# Reading an antibody interface with a bacterial SCP orthologue domain

The starting design is an antibody Fv modelled against a bacterial SCP orthologue domain-containing protein. The structures and binding effects described here are inferred by computation, not observed in experiments.

Target sequence: MQGRTALAGWVGGDRERSTVATAVRYSLEELGLVAPGRSVEVRVPPYGAVQVIAGQVHRRGTPPNVVEMSADTWLALVVGELGWDEALSSGSVSASGGRSDLTPYLPLMRSPR

Starting design: VH: QVQLQESGPGLVKPSETLSLTCTVSGFSDWLYKLHWVRQAPGKGLEWLGVIVNDIFRYYNTPFTSRLTISVDTSKNQFSLKLSSVTAADTAVYYCARRDMTGEMHWGQGTLVTVSS VL: EIVLTQSPDFQSVTPKEKVTITCRASQSVSFFLHWYQQKPDQSPKLLIKHASILESGIPSRFSGSGSGTDFTLTINSLEAEDAATYYCQQSYSNPWTFGQGTKLEIK

Modelled complex:
């Protein structure tokens, strides 16, 4: 299943595990392309994670900033149903470290090419 | 401020096509999610469908054969066409938009009466 | 489709009282549950988004809670202008659905 098709299915209400998994992995990969770097790790368990955003990393190259959320939260942010500041204030996103703002890169569905 | 306004004929004959346009003013963002919702007199709200970025369209099950939702981003407009209308389609029709922060904005609504 | 059932259908209330309206979903909608207020001859007005997030410009006497299948809208000190019909709405799956509505009137 291609990532764009899976994301469209999720927007339409498809909640099958394979659709969710493909949509999450696709959108995390897209975030990595839009915001390259290793200073922030965005985690969406159990489906995947990506390292993004230029900046300082720990000595071993691990990100100093970790952002974690459910697939529902991540995909809602990707398609613009939920705003980043609202997700943080409601507790839908768990963030650690001093720098984890994804606002500049969301939503990802703005103009797919 | 984002504002939405519905327009179209207030009276439609049975078996004909109901056609409405929603104009979105203050639109500086690209178009994300646009909804049509209706409310029959004295009844609750009924979701008709959504269009997402002129790519994805989802219609409520009873309307899948009769409803078309479309968008023209160059004119900041989106449209509803409902074919083969009956008196049961008499309602106030609302357009609504969810913005990039997740806020929902509603039009003022327009009454459409289906009558001979 | 996901059916939303509100309770009560109707309530006559005294100003300054606490009012609680519930919404039960036939299956989980996660946190994708929203509350609307509608006054006669007006469009619906979003009060609470995503179960608990208060919309800009909405008085703090309104609050929401819940997740999954059980959700609550609370008005902590009812004002006269709060007489309206209240709807819950889910955006979790297609079709997106509304509850049947709860009408509040002032005694």
């Amino acid at each position: 299943m291609q990532g764009r098709t899976a994301l469209a299915g999720w927007v339409g209400g498809d909640r099958e595990r394979s659709t969710v998994a493909t949509a999450v992995r696709y959108s995390l990969e897209e975030l990595g392309l839009v915001a390259p770097g290793r200073s922030v790790e965005v985690r969406v368990p159990p489906y995947g994670a990506v390292q993004v955003i230029a900046g300082q990393v720990h000595r071993r190259g691990t990100p100093p900033n970790v952002v974690e959320m459910s697939a529902d939260t991540w995909l809602a942010l990707v398609v613009g149903e939920l705003g980043w500041d609202e997700a943080l204030s409601s507790g839908s996103v768990s963030a650690s470290g001093g720098r984890s703002d994804l606002t500049p890169y969301l939503p990802l569905m703005r103009s797919p090419r | 401020q984002v504002q939405l306004q519905e327009s179209g004929p207030g009276l439609v004959k049975p078996s004909e096509t109901l056609s409405l346009t929603c104009t979105v003013s203050g639109f500086s963002d690209w178009l994300y999610k646009l909804h049509w919702v209706r409310q029959a007199p004295g009844k609750g709200l009924e979701w008709l469908g959504v269009i997402v970025n002129d790519i994805f369209r989802y219609y409520n099950t009873p309307f899948t054969s009769r409803l078309t939702i479309s968008v023209d981003t160059s004119k900041n407009q989106f449209s509803l066409k409902l074919s083969s209308v009956t008196a049961a389609d008499t309602a106030v029709y609302y357009c609504a938009r969810r913005d990039m922060t997740g806020e929902m904005h509603w039009g003022q609504g327009t009454l459409v009466t289906v009558s001979s | 489709e996901i059916v939303l059932t509100q309770s009560p259908d109707f309530q006559s209330v005294t100003p300054k009282e606490k009012v609680t309206i519930t919404c039960r979903a036939s299956q989980s909608v996660s946190f994708f549950l929203h509350w609307y207020q509608q006054k006669p001859d007006q469009s619906p007005k979003l009060l609470i988004k995503h179960a608990s997030i208060l919309e800009s410009g909405i008085p703090s006497r309104f609050s929401g809670s819940g997740s999954g299948t059980d959700f609550t809208l609370t008005i902590n000190s009812l004002e006269a202008e709060d007489a309206a019909t209240y709807y819950c709405q889910q955006s979790y799956s297609n079709p997106w659905t509304f509850g049947q509505g709860t009408k509040l009137e002032i005694k």

Numbering is sequential along each chain. Binder residues carry a VH or VL label, and unlabelled residues belong to the target.

VH Trp30 lies against the target loop at Met109 and Arg110, while VH Val52 meets Val11 on a helix. Glu81 forms a salt bridge with VH Lys33 and also touches VH Arg98 and VL His50. VL Ser30, VL Phe31 and VL Phe32 gather around Asp72, VL Lys49 pairs with Glu86, and the backbone of VL Tyr92 hydrogen-bonds to Arg15.

Each variant is built on, and compared with, the best design so far, called the baseline.

## VH Ile55Leu

Q: Does moving a side-chain branch in CDR-H2, with VH Ile55Leu, matter?

A: The replacement is predicted to be neutral, and the baseline stays. Isoleucine only grazes Arg4, and leucine makes no lasting contact, so there seems little to lose here. Elsewhere, VL Phe31 leaves Leu82.

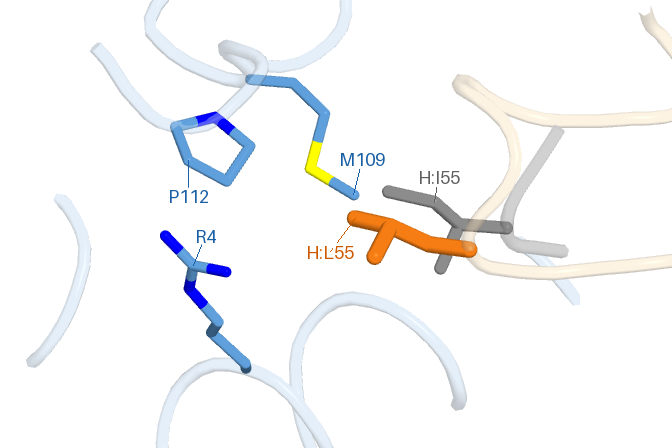
VH Ile55Leu is shown with the old side chain in gray, the new one in orange, and target Arg4, Met109 and Pro112 in blue. Here and below, any dashes link polar atoms that lie close in one sampled model; the discussion ignores those that don't recur across predictions.

## VH Phe56Tyr

Q: What comes of adding a hydroxyl to a CDR-H2 ring through VH Phe56Tyr?

A: The variant ranks better and becomes the baseline. Phenylalanine just brushes Ala8, whereas tyrosine lies against Gly9, Gly12 and Asp14. Glycines leave backbone exposed, which may suit a flat ring with a polar tip. VH Trp30 also gains contact with Arg4, while VL Phe31 loses Leu82.

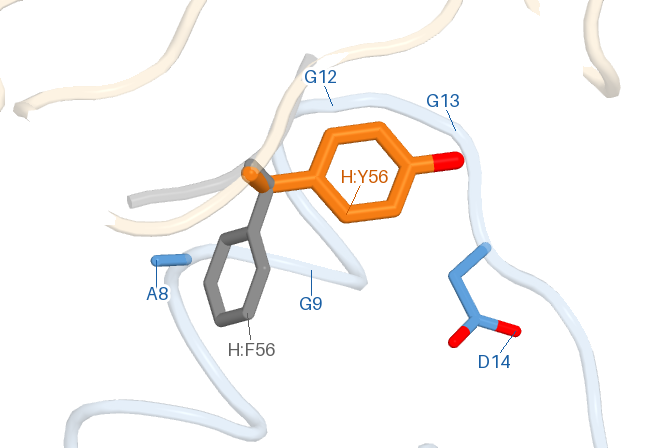
VH Phe56Tyr appears beside target Ala8, Gly9, Gly12 and Asp14, with the old binder laid onto the new pose.

## VH Leu31Met

Q: How does a more flexible side chain in CDR-H1, VH Leu31Met, fare?

A: It scores about level with the baseline and is not kept. Leucine rests on Ala8, while methionine reaches Leu7, Val11 and Val79. One set of nonpolar contacts appears to substitute for another.

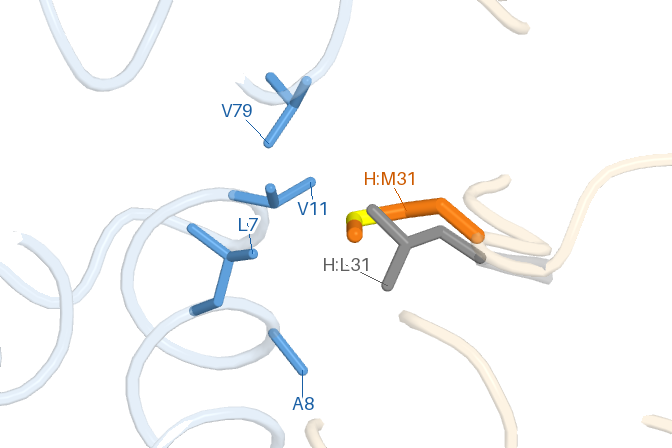
VH Leu31Met is drawn among target Leu7, Ala8, Val11 and Val79.

## VH Tyr56Ser

Q: What happens when VH Tyr56Ser keeps a hydroxyl but removes the ring?

A: This variant is predicted to bind more weakly, so tyrosine stays. Serine only skims Ala8 and Gly9, giving up the packing across Gly9, Gly12 and Asp14. VH Tyr58 picks up Gly12, but VH Ile55 loses Thr5. A hydroxyl without the ring's reach and surface seems insufficient.

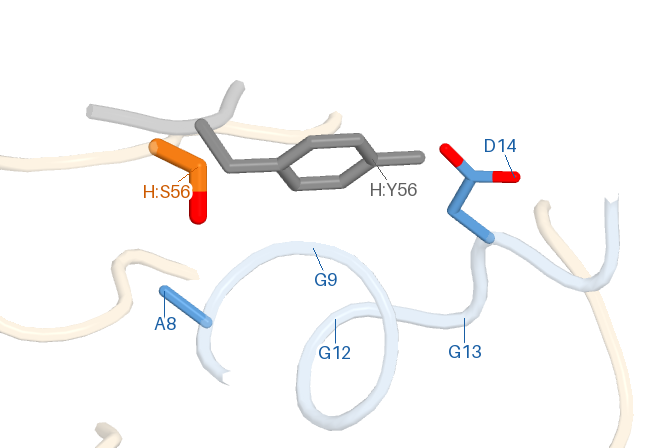
VH Tyr56Ser is shown with target Ala8, Gly9, Gly12 and Asp14.

## VL Ile53Arg

Q: VL Ile53Arg places a positive charge in CDR-L2, beside the acidic Glu86. What follows?

A: The replacement is predicted to be deleterious and is dropped. Arginine touches Glu86 as isoleucine does, but forms no salt bridge, and the existing bridge from VL Lys49 disappears. The neighbouring positive charges may interfere with each other. VH Leu31 also loses Ala8, although VL His50 gains a hydrogen bond to the Glu81 backbone.

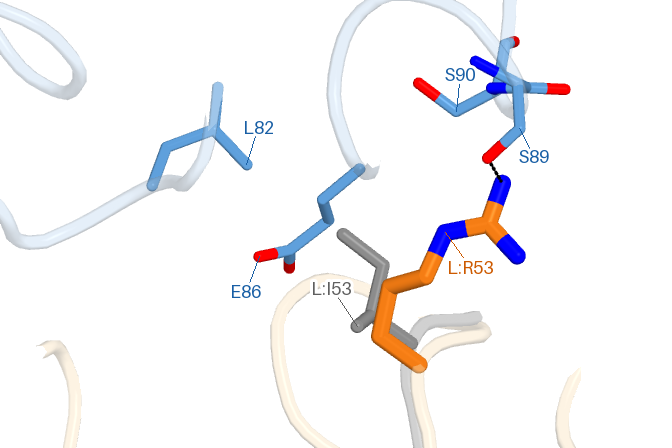
VL Ile53Arg appears near target Leu82, Glu86, Ser89 and Ser90.

## VH Ile55Glu

Q: What does an acid near Arg4 do, as in VH Ile55Glu?

A: The ranking is about the same, and the baseline is unchanged. Isoleucine by now rests on Thr5 and Ala8. Glutamate makes only glancing contact with those residues and Arg4, with no salt bridge, and VH Leu31 loses Ala8. As with leucine, the position appears tolerant.

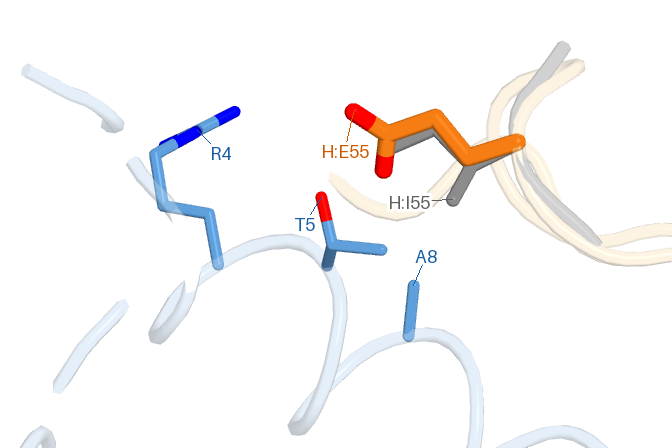
VH Ile55Glu is drawn with target Arg4, Thr5 and Ala8.

## VH Trp30Tyr + VH Val52Phe + VL Phe31Leu + VL Tyr92Gln

Q: How does the design respond to VH Trp30Tyr + VH Val52Phe + VL Phe31Leu + VL Tyr92Gln?

A: It scores far below the baseline, and none of the replacements is kept. In the baseline, VH Trp30 spans Arg4, Leu7 and the Met109 loop, and VH Val52 fits against Ala8 and Val11. VL Phe31 covers Asp72 and Thr73, and the VL Tyr92 backbone bonds to Arg15.

The variant cannot be placed reliably on the target, so its contacts are unknown. Phenylalanine might crowd the space that valine fills, but no single replacement can be blamed.

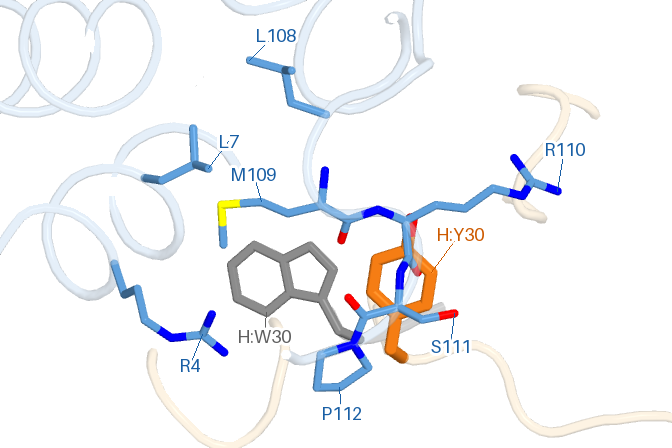
VH Trp30Tyr is shown near target Arg4, Leu7, Met109 and Arg110, with the variant laid onto the earlier design's pose.

## VH Lys33Arg

Q: Does it matter which basic residue faces Glu81 from CDR-H1, as in VH Lys33Arg?

A: Arginine is predicted to be beneficial and joins the baseline. It keeps the Glu81 salt bridge and the contact with Val11, while the hydrogen bond moves from the backbone of Val11 to that of Val79. Its broad guanidinium group may serve the acid and the backbone together more comfortably. The VL Lys49 bridge to Glu86 is lost here too, so that loss need not be decisive.

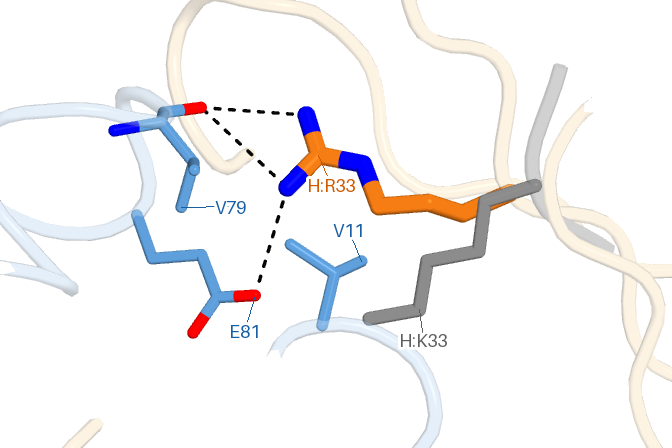
VH Lys33Arg appears with target Val11, Val79 and Glu81.

## VH Trp30Met + VH Tyr56Ser + VH Arg98Ser + VL Ser91Trp

Q: Where does VH Trp30Met + VH Tyr56Ser + VH Arg98Ser + VL Ser91Trp rank?

A: It ranks far worse and is set aside. VH Met30 holds Arg110 but not Arg4, Leu7 or Met109. VH Ser56 trades the ring's packing for a hydrogen bond to the Ala8 backbone, and VH Ser98 loses Glu81. VL Trp91 reaches Glu81 but lacks serine's backbone bond to Arg15.

New contacts elsewhere with Gly12, Gly13 and Leu82 do not compensate. VH Tyr56Ser probably contributes, since it is unfavourable alone.

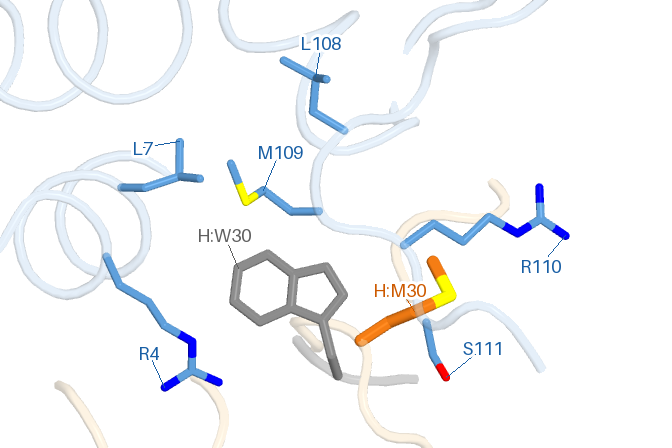
VH Trp30Met is drawn beside target Arg4, Leu7, Met109 and Arg110.

## VH Trp30Leu

Q: What is the effect of going from aromatic to aliphatic in CDR-H1, with VH Trp30Leu?

A: The predicted effect is neutral, and tryptophan stays. Leucine gives up Arg4 and Leu7 but follows the loop from Met109 to Pro112. VH Leu31 shifts from Val79 to Leu7, and VH Met100 reaches Met109, which may offset the smaller side chain.

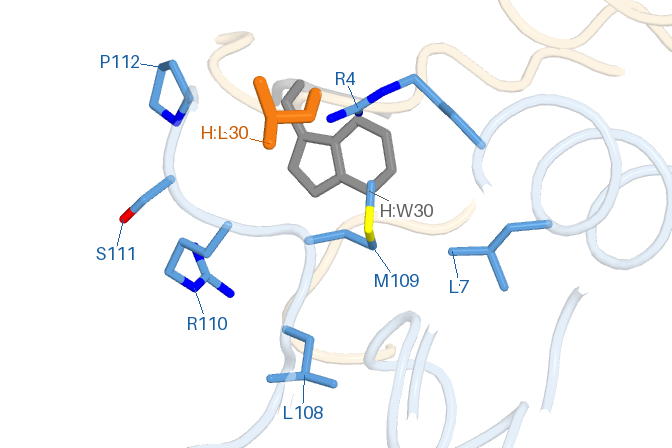
VH Trp30Leu is shown with target Arg4, Leu7 and the stretch from Leu108 to Pro112.

## VH Trp30Tyr + VH Asn53Thr + VH Arg98Gln + VH Glu103Asp

Q: VH Trp30Tyr + VH Asn53Thr + VH Arg98Gln + VH Glu103Asp alters every heavy-chain CDR. What is the result?

A: The variant scores above the baseline, and all four replacements are carried forward. VH Tyr30 retains Arg4, Met109 and Arg110, exchanges Leu7 for Pro112, and hydrogen-bonds to Arg4 through its own backbone. VH Thr53 grazes Arg4, where asparagine has no stable contact. VH Gln98 touches Glu81 more lightly than arginine does, and VH position 103 makes no lasting contact either way.

Elsewhere, VH Leu31 moves from Val79 to Leu7, VL Phe31 gains Ala76, and VL Asn94 bonds to Gly13, backbone to backbone. The gain may reflect this broader settling and cannot be assigned to one replacement.

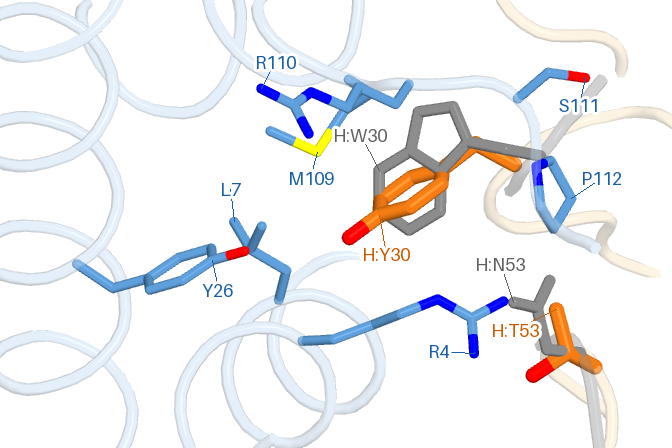
VH Trp30Tyr and VH Asn53Thr appear with target Arg4, Leu7, Tyr26, Met109, Arg110 and Pro112.

## VH Leu31Glu

Q: VH Leu31Glu offers Arg4 an acid from CDR-H1. How does it compare?

A: Weaker binding is predicted, so leucine remains. It sits against Arg4, Leu7 and Ala8, whereas glutamate leaves them for Met109. Since methionine is tolerated here, the patch probably prefers a nonpolar side chain to a charge that is costly to remove from water.

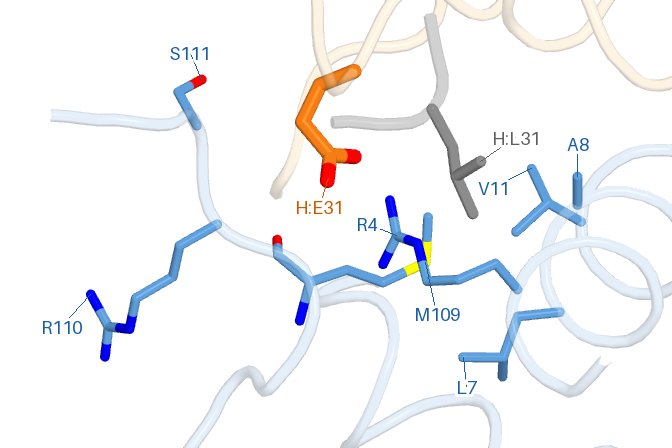
VH Leu31Glu is drawn among target Arg4, Leu7, Ala8, Val11 and Met109.

## VH Ser28Asn + VH Tyr56Ile + VL Phe31Met + VL Ser91His

Q: What does VH Ser28Asn + VH Tyr56Ile + VL Phe31Met + VL Ser91His do?

A: The combination is predicted to be strongly deleterious and is discarded. VH position 28 has no stable contact before or after. VH Ile56 keeps Ala8 and Gly9 but misses Gly12 and Asp14. VL Met31 leaves Asp72, Thr73 and Ala76 for Leu82, and VL His91 loses the backbone bond to Arg15, merely brushing it and Glu81.

VL Phe32 gains Ala76 and VL Tyr92 leans on Arg15. Losing the aromatic surfaces plausibly outweighs these gains, though the effects are not separated.

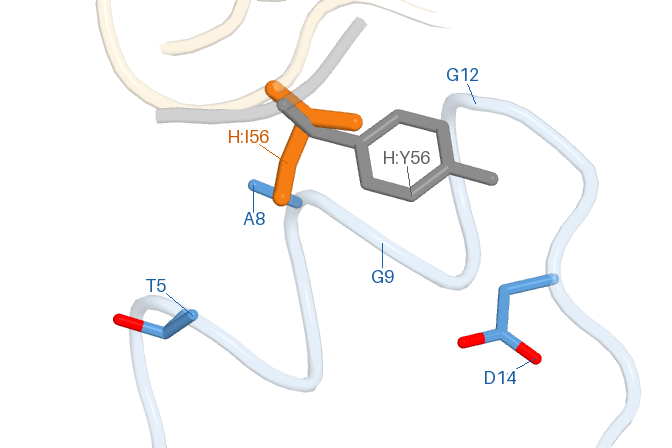
VH Tyr56Ile is shown beside target Thr5, Ala8, Gly9, Gly12 and Asp14.

## VH Tyr30Phe + VH Ile55Gly + VH Tyr56Phe + VL Ser30Glu

Q: How does VH Tyr30Phe + VH Ile55Gly + VH Tyr56Phe + VL Ser30Glu score?

A: It scores far below the baseline, which stands. No dependable binding arrangement emerges, so only the old contacts offer clues. The rings facing the Met109 loop and the Gly12 patch lose their hydroxyls, and glycine removes a side chain resting on Arg4, Thr5 and Ala8. VL Ser30, a hydrogen-bond partner of Asp72, becomes an acid that could repel it. Any of these may contribute.

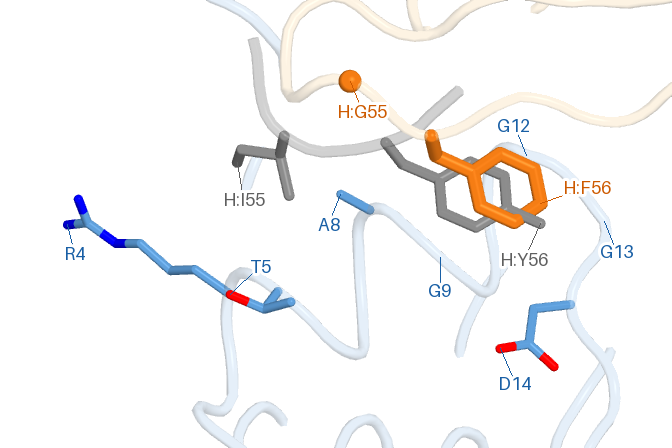
VH Tyr56Phe and VH Ile55Gly appear with target Arg4, Thr5, Ala8, Gly9, Gly12 and Asp14.

## VH Thr101Lys

Q: What happens when VH Thr101Lys adds a positive charge to CDR-H3 near Glu81?

A: The variant ranks alongside the baseline and is not adopted. Both side chains only skim Gly80 and Glu81. Lysine forms no salt bridge, perhaps because VH Arg33 already engages that acid.

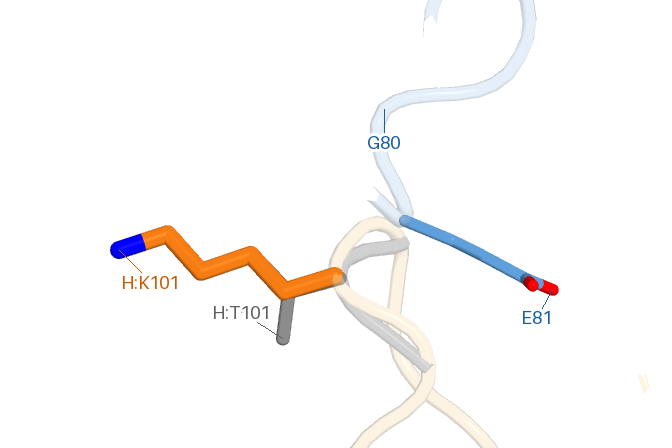
VH Thr101Lys is drawn near target Gly80 and Glu81.

## The final design and what the target wants

The best design overall carries VH Trp30Tyr + VH Lys33Arg + VH Asn53Thr + VH Phe56Tyr + VH Arg98Gln + VH Glu103Asp. It ranks far better than the start, and its interface is predicted with confidence.

Final design: VH: QVQLQESGPGLVKPSETLSLTCTVSGFSDYLYRLHWVRQAPGKGLEWLGVIVTDIYRYYNTPFTSRLTISVDTSKNQFSLKLSSVTAADTAVYYCARQDMTGDMHWGQGTLVTVSS VL: EIVLTQSPDFQSVTPKEKVTITCRASQSVSFFLHWYQQKPDQSPKLLIKHASILESGIPSRFSGSGSGTDFTLTINSLEAEDAATYYCQQSYSNPWTFGQGTKLEIK

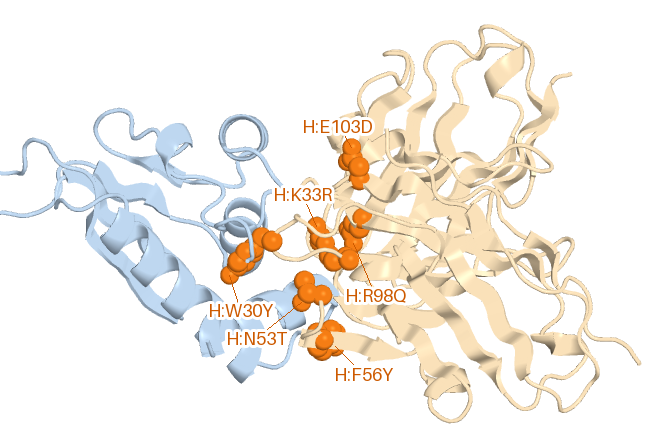
The whole final complex shows the target in pale blue and the binder in pale orange, with side chains that differ from the start as orange spheres.

The predictions most clearly favor tyrosine at VH 56, against the glycine-rich end of the first target helix, and arginine at VH 33, between Val11 and Glu81. They favor a nonpolar side chain at VH 31. At VH 30, tryptophan and leucine serve about equally against the Met109 loop, and tyrosine is part of the best combination. VH 55 is more permissive, accepting leucine or glutamate.

More tentatively, because the evidence comes from combined replacements, they favor keeping a compact valine at VH 52, VL Ser30 and VL Phe31 beside Asp72, and the backbone bonds from VL Ser91 and VL Tyr92 to Arg15.

They disfavor removing the ring at VH 56, placing glutamate at VH 31, or placing arginine at VL 53. An opposite charge nearby is too little reason to add a charge to the binder, since none of those single replacements improves predicted binding.